# Side-chain recognition between a minibinder and a hydrolase-like protein

The target was a KANL3/Tex30 alpha/beta hydrolase-like domain-containing protein from Planococcaceae.

Target sequence: MKSINNKVIGYKGIEVPYTVMLTEDYTKKLAIFLPGAGYTTKSPLFHFAEEIFLNANYNVLRVNYQYTDKAYDDFTMTELNKAIVHDVRQVISEALKGRNYQDFYLVGKSLGTIAMGSEMLRPEFSDAKAVWVTPLLNQEQVLNTMVNSKNEALCYIGDKDRYYSAGAFELLKENPNLKSTLLPEINHRLDCQNDPLKSIDALKQIIAGIKEF

Starting binder: MKVAYMKAIYHKKTGILEVIFFDEKGNILKSSLLNPNKSPKELKEGADKLLKEAKKEAKEILKNPKLSEKEKKKVRNGYREVVKEIRDVALGFD

All structures and effects on binding were computed rather than measured, with each outcome reflecting how a structure prediction model rated the interface.

## Step 1. V83→N and L91→F

In the binder's second helix, V83 grazed target D73, while L91 lay against target M77, L80, L111 and I114. Computed binding went down, and the starting binder remained the parent sequence. N83 gained a hydrogen bond to the D73 backbone. F91 kept the hydrophobic partners but lost a backbone hydrogen bond to target Y163, perhaps because the larger ring shifted the helix end.

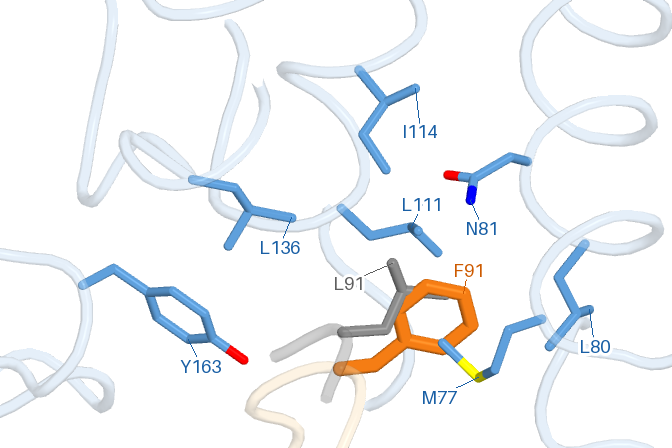
Binder L91→F is shown among target M77, L80, L111 and Y163, with the old side chain gray, the new one orange and target residues blue. In every panel, a dashed line is a polar contact in that particular model; some don't hold up in repeat predictions, and the text doesn't count them.

## Step 2. R80→H and R87→K

Both arginines sat in the second helix. R80 hydrogen-bonded to the target's T68 backbone and formed a salt bridge with its D73, while R87 bonded to the backbone of target Y72, D73 and F75.

The double mutant ranked higher and became the parent sequence. H80 kept the T68 bond, hydrogen-bonded to D73 and rested against target K70. K87 still reached Y72 and F75. Elsewhere, binder L51, N77 and Y79 gained contacts, although salt bridges to target D74 and R162 were lost. Shorter polar side chains may have let the helix settle against this target loop.

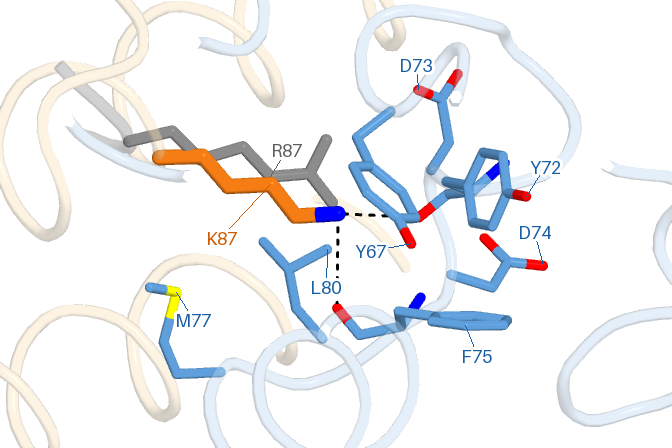
Binder R87→K is shown beside target Y72, D73 and F75.

## Step 3. D48→Y and D94→N

D48, in the binder's first helix, hydrogen-bonded to the backbone of target M77, and the terminal D94 formed a salt bridge with target R189. Computed binding fell sharply. Both replacements still touched those partners, but the hydrogen bond and salt bridge were gone, suggesting that one or both carboxylates mattered.

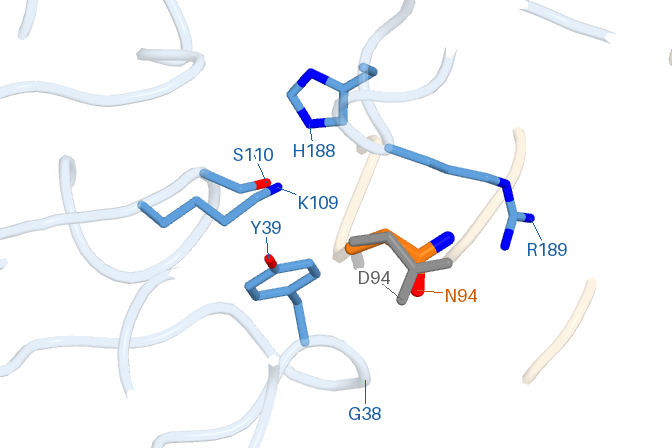
Binder D94→N is shown near target K109, S110 and R189.

## Step 4. K87→R and L91→F

Binder K87 bonded to the backbone of target Y72 and F75, and L91 nestled among target M77, L80 and L111. The pair of mutations was computed to be unfavorable. R87 kept both bonds and F91 reached target N81 and I114, but binder A47 and A90 lost contact with M77. Extra bulk may have disturbed the packing around that methionine.

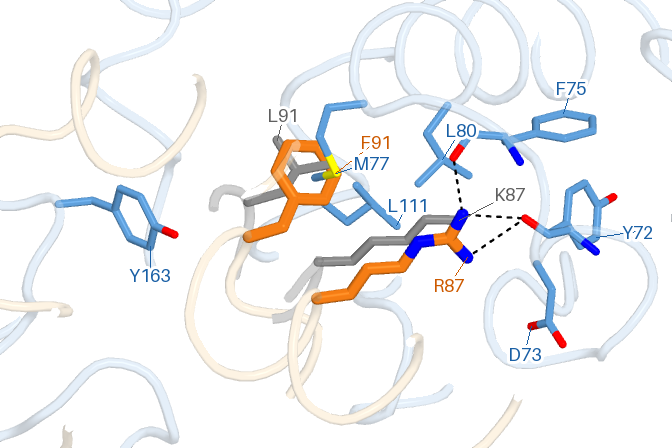
Binder L91→F and K87→R appear with target Y72, F75, M77 and L80.

## Step 5. D48→E, V89→Y and D94→H

Binder D48 and D94 engaged target M77 and R189, respectively, while V89 in the second helix only brushed target R162 and Y163. This variant ranked lower than the parent sequence. E48 preserved the bond to M77, and the Y89 backbone bonded to R162. H94 offered R189 a hydrogen bond in place of a salt bridge, a plausible source of the decline.

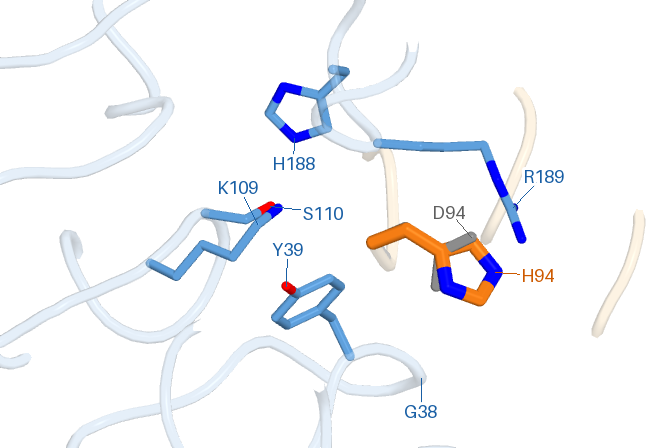
Binder D94→H is drawn with target K109, H188 and R189.

## Step 6. H80→R, K87→E and L91→Y

Binder H80 and K87 bonded to the target backbone between T68 and F75, and L91 occupied the hydrophobic patch around target M77. Computed binding went down steeply. The binder adopted a different pose, with R80 lacking a stable partner and both E87 and Y91 meeting target R189. Glutamate cannot donate hydrogen bonds to backbone carbonyls as lysine does, which may have helped dislodge the helix.

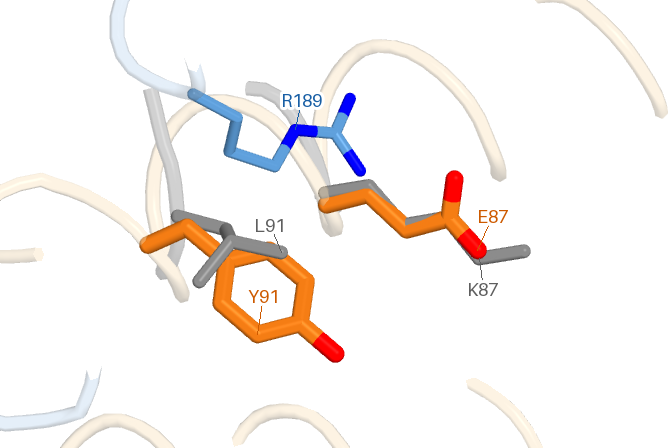
Binder L91→Y and K87→E are shown by target R189, with the old binder superimposed on the new pose.

## Step 7. K44→F, H80→N and F93→H

K44, in the first helix, touched target M77 and T78, and H80 bonded to target T68 and D73. In the binder's tail, F93 lay against target A37, T68 and L80. The triple mutant ranked far lower. It could not be placed reliably on the target, so no contacts were available to explain the result.

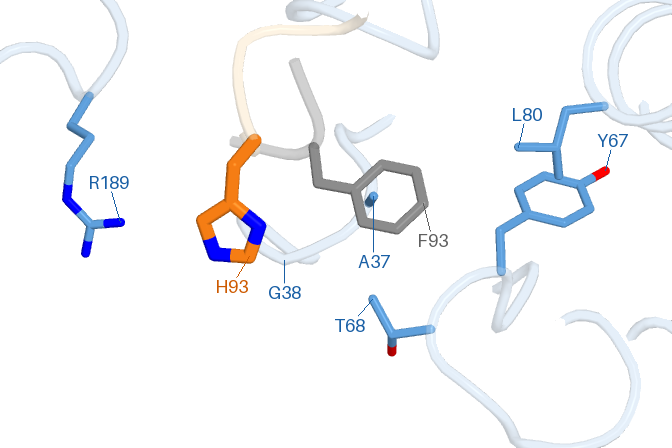
Binder F93→H is drawn with target A37, G38, T68 and L80.

## Step 8. K55→A, D88→L and L91→Q

K55 in the first helix touched target D74, D88 in the second formed a salt bridge with target R162, and L91 sat in its hydrophobic patch. The combination was computed to be unfavorable. A55 lost contact, L88 only skimmed R162, and Q91 retained just target M77. The missing charge pair and reduced nonpolar packing could each have contributed.

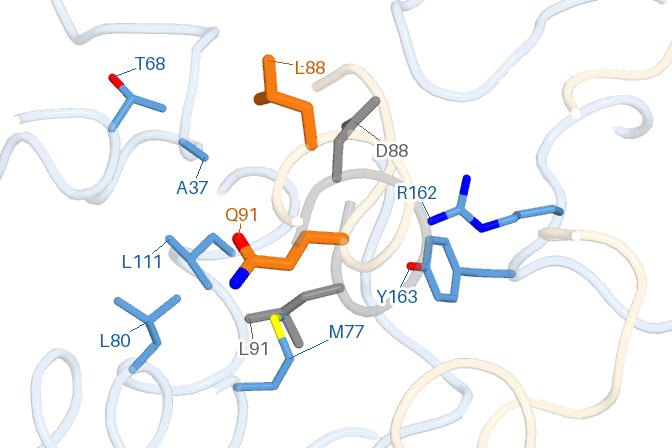
Binder L91→Q and D88→L appear with target M77, L80, L111 and R162.

## Step 9. F93→V and D94→I

Binder F93 paired its backbone with that of target A37 and G38, while D94 engaged target Y39, K109 and R189. Computed binding went down. V93 touched target A37 and L111 without the backbone pairing, and I94 stayed beside R189 without a salt bridge. These branched, nonpolar residues probably replaced neither the ring's reach nor the acid's charge.

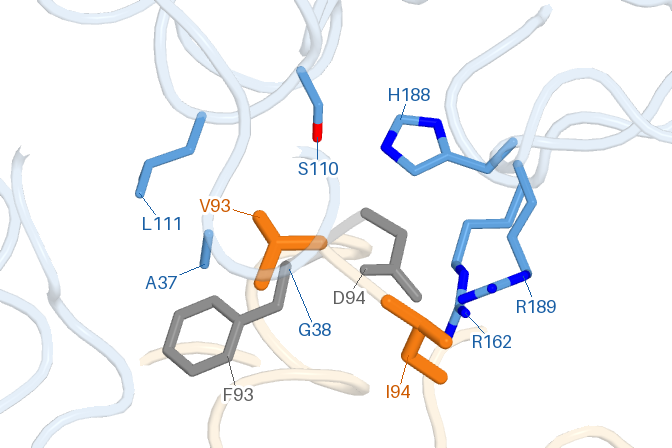
Binder F93→V and D94→I are shown among target A37, G38, L111 and R189.

## Step 10. D48→L, L91→W and D94→Y

Binder D48 and L91 both contacted target M77, and D94 paired with target R189. The variant ranked far below the parent sequence. L48 made no lasting contact, W91 no longer reached target L111, and Y94 lay against target G38, Y39 and R189. New salt bridges from binder K55 and D88 apparently could not offset the lost interactions.

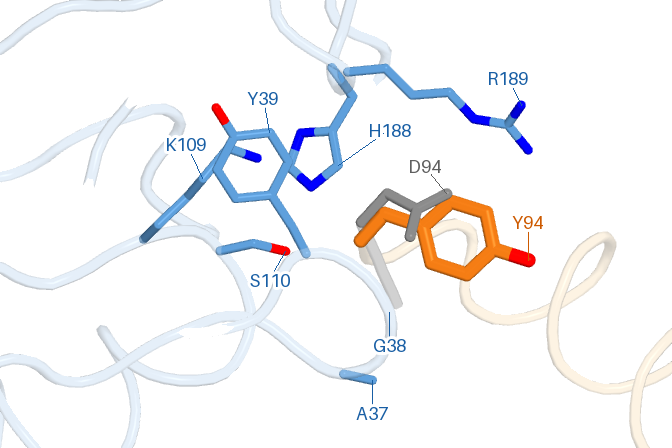
Binder D94→Y is shown beside target G38, Y39 and R189.

## Step 11. K44→Q and L51→Y

Both first-helix residues leaned on target M77, and K44 also hydrogen-bonded to target T78. Computed binding declined. Q44 kept the T78 bond, while Y51 left M77 and bonded to the backbone of target D73 and D74. Given these gains, the contacts did not readily explain the outcome.

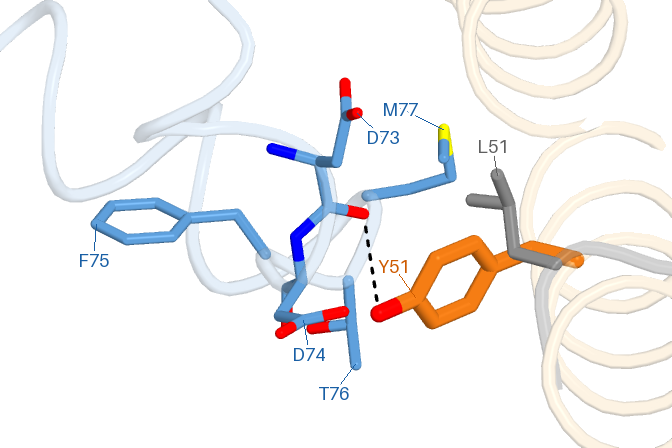
Binder L51→Y is drawn along target D73 through M77.

## Step 12. G15→D, K44→F and N77→E

G15, in the binder's second strand, had no stable target contact. K44 met target M77 and T78, and N77 in the second helix hydrogen-bonded to target K70.

Together the mutations were computed to be favorable, and all were carried forward. D15 formed a salt bridge with target R162, F44 rested on target M77 and Q139, and E77 lost the K70 contact. The new charge pair or the ring against methionine might have supplied the gain.

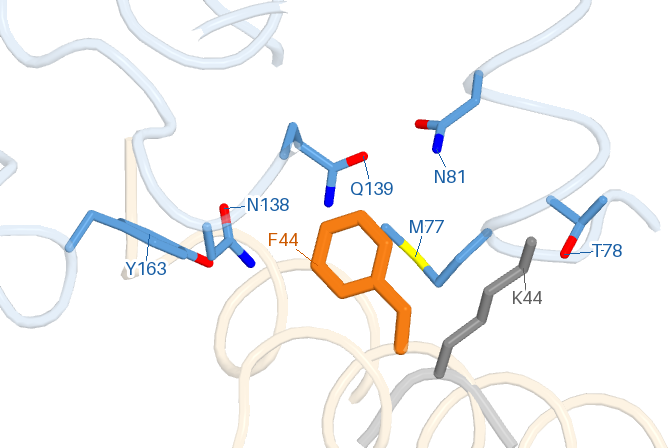
Binder K44→F is shown near target M77, T78 and Q139.

## Step 13. N37→H and V83→N

N37, in a binder loop, lacked a consistent partner, and V83 rested on target D73. Computed binding went up, making this the parent sequence. H37 lay against target R162, where binder D15 traded its salt bridge for packing. N83 added a hydrogen bond to the D73 backbone. The same bond had formed in step 1, so the opposite outcomes probably reflected the accompanying mutations or the changed parent.

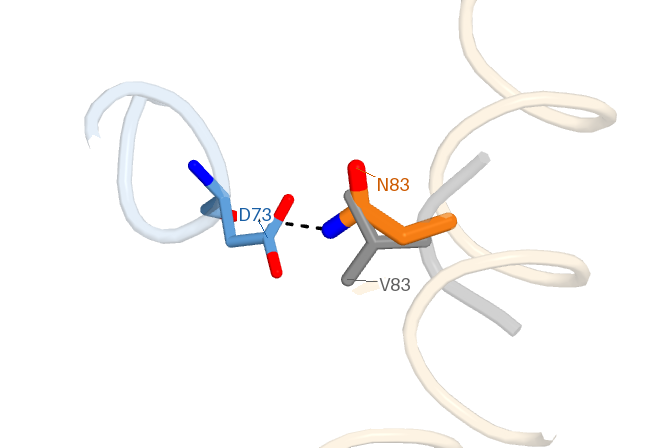
Binder V83→N is shown next to target D73.

## Step 14. F44→L and Y79→G

Binder F44 contacted target M77, and Y79 in the second helix lay against target D73. The double mutant ranked lower. L44 still touched M77, but G79 had no stable contact, and binder D88 lost its salt bridge with target R162. Glycine may also have loosened the helix.

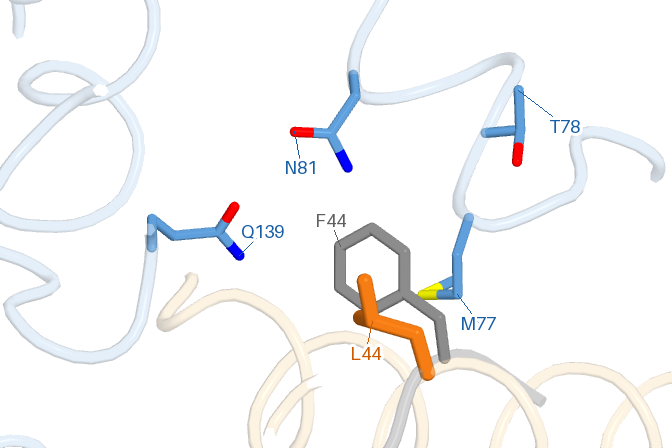
Binder F44→L appears with target M77, N81 and Q139.

## Step 15. Y79→F and F93→L

Binder Y79 touched target D73. F93 was surrounded by target A37, Y67, T68, L80 and L111, with its backbone bonded to target A37, G38 and Y39. Computed binding dropped by a wide margin. F79 scarcely reached D73, and L93 met target R189 instead of its former neighbors. Loss of the aromatic anchor was a likely cause, though it was not tested alone.

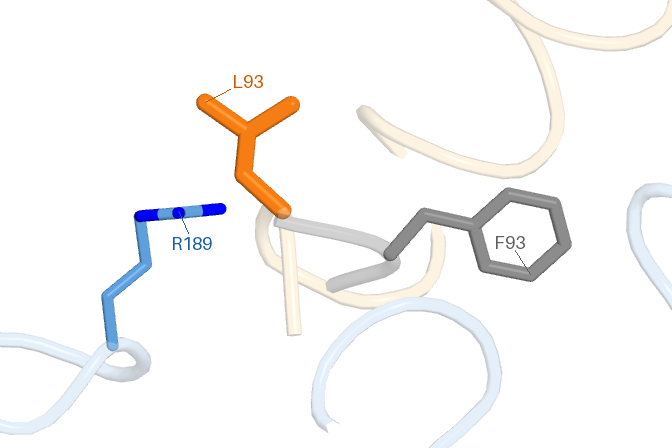
Binder F93→L is shown by target R189, with the old binder overlaid on the new pose.

## The resulting design

The design from step 13 was the best overall and ranked far above the start. It carried G15→D, N37→H, K44→F, N77→E, R80→H, V83→N and R87→K.

Final binder: MKVAYMKAIYHKKTDILEVIFFDEKGNILKSSLLNPHKSPKELFEGADKLLKEAKKEAKEILKNPKLSEKEKKKVREGYHEVNKEIKDVALGFD

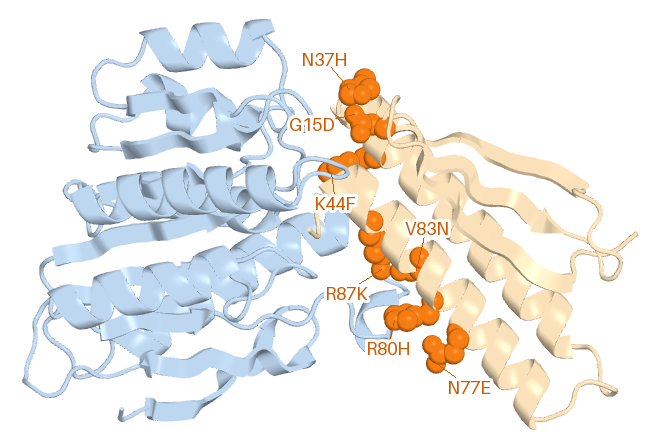
The final complex is shown with the target pale blue, the binder pale orange and side chains that differ from the start as orange spheres.

## What this target wants from a binder

Mutations always came in groups, so preferences at single positions are inferences.

The predictions favored keeping leucine at binder position 91, against target M77 and L80, and phenylalanine at 93, beside target A37 and T68. They also favored acids at 48, for the target's M77 backbone, and at 88 and 94, for target R162 and R189.

Along the target stretch from T68 to F75, the higher-ranked binders offered hydrogen-bonding side chains: H80, N83 and K87. The best also placed binder F44 on target M77, Y79 on target D73, and D15 and H37 beside target R162.

The predictions disfavored combinations that put an aromatic or polar residue at binder position 91, replaced F93, or removed the charge at 94. Variants with a hydrophobic or aromatic residue at 48, or an acid at 87, ranked far lower.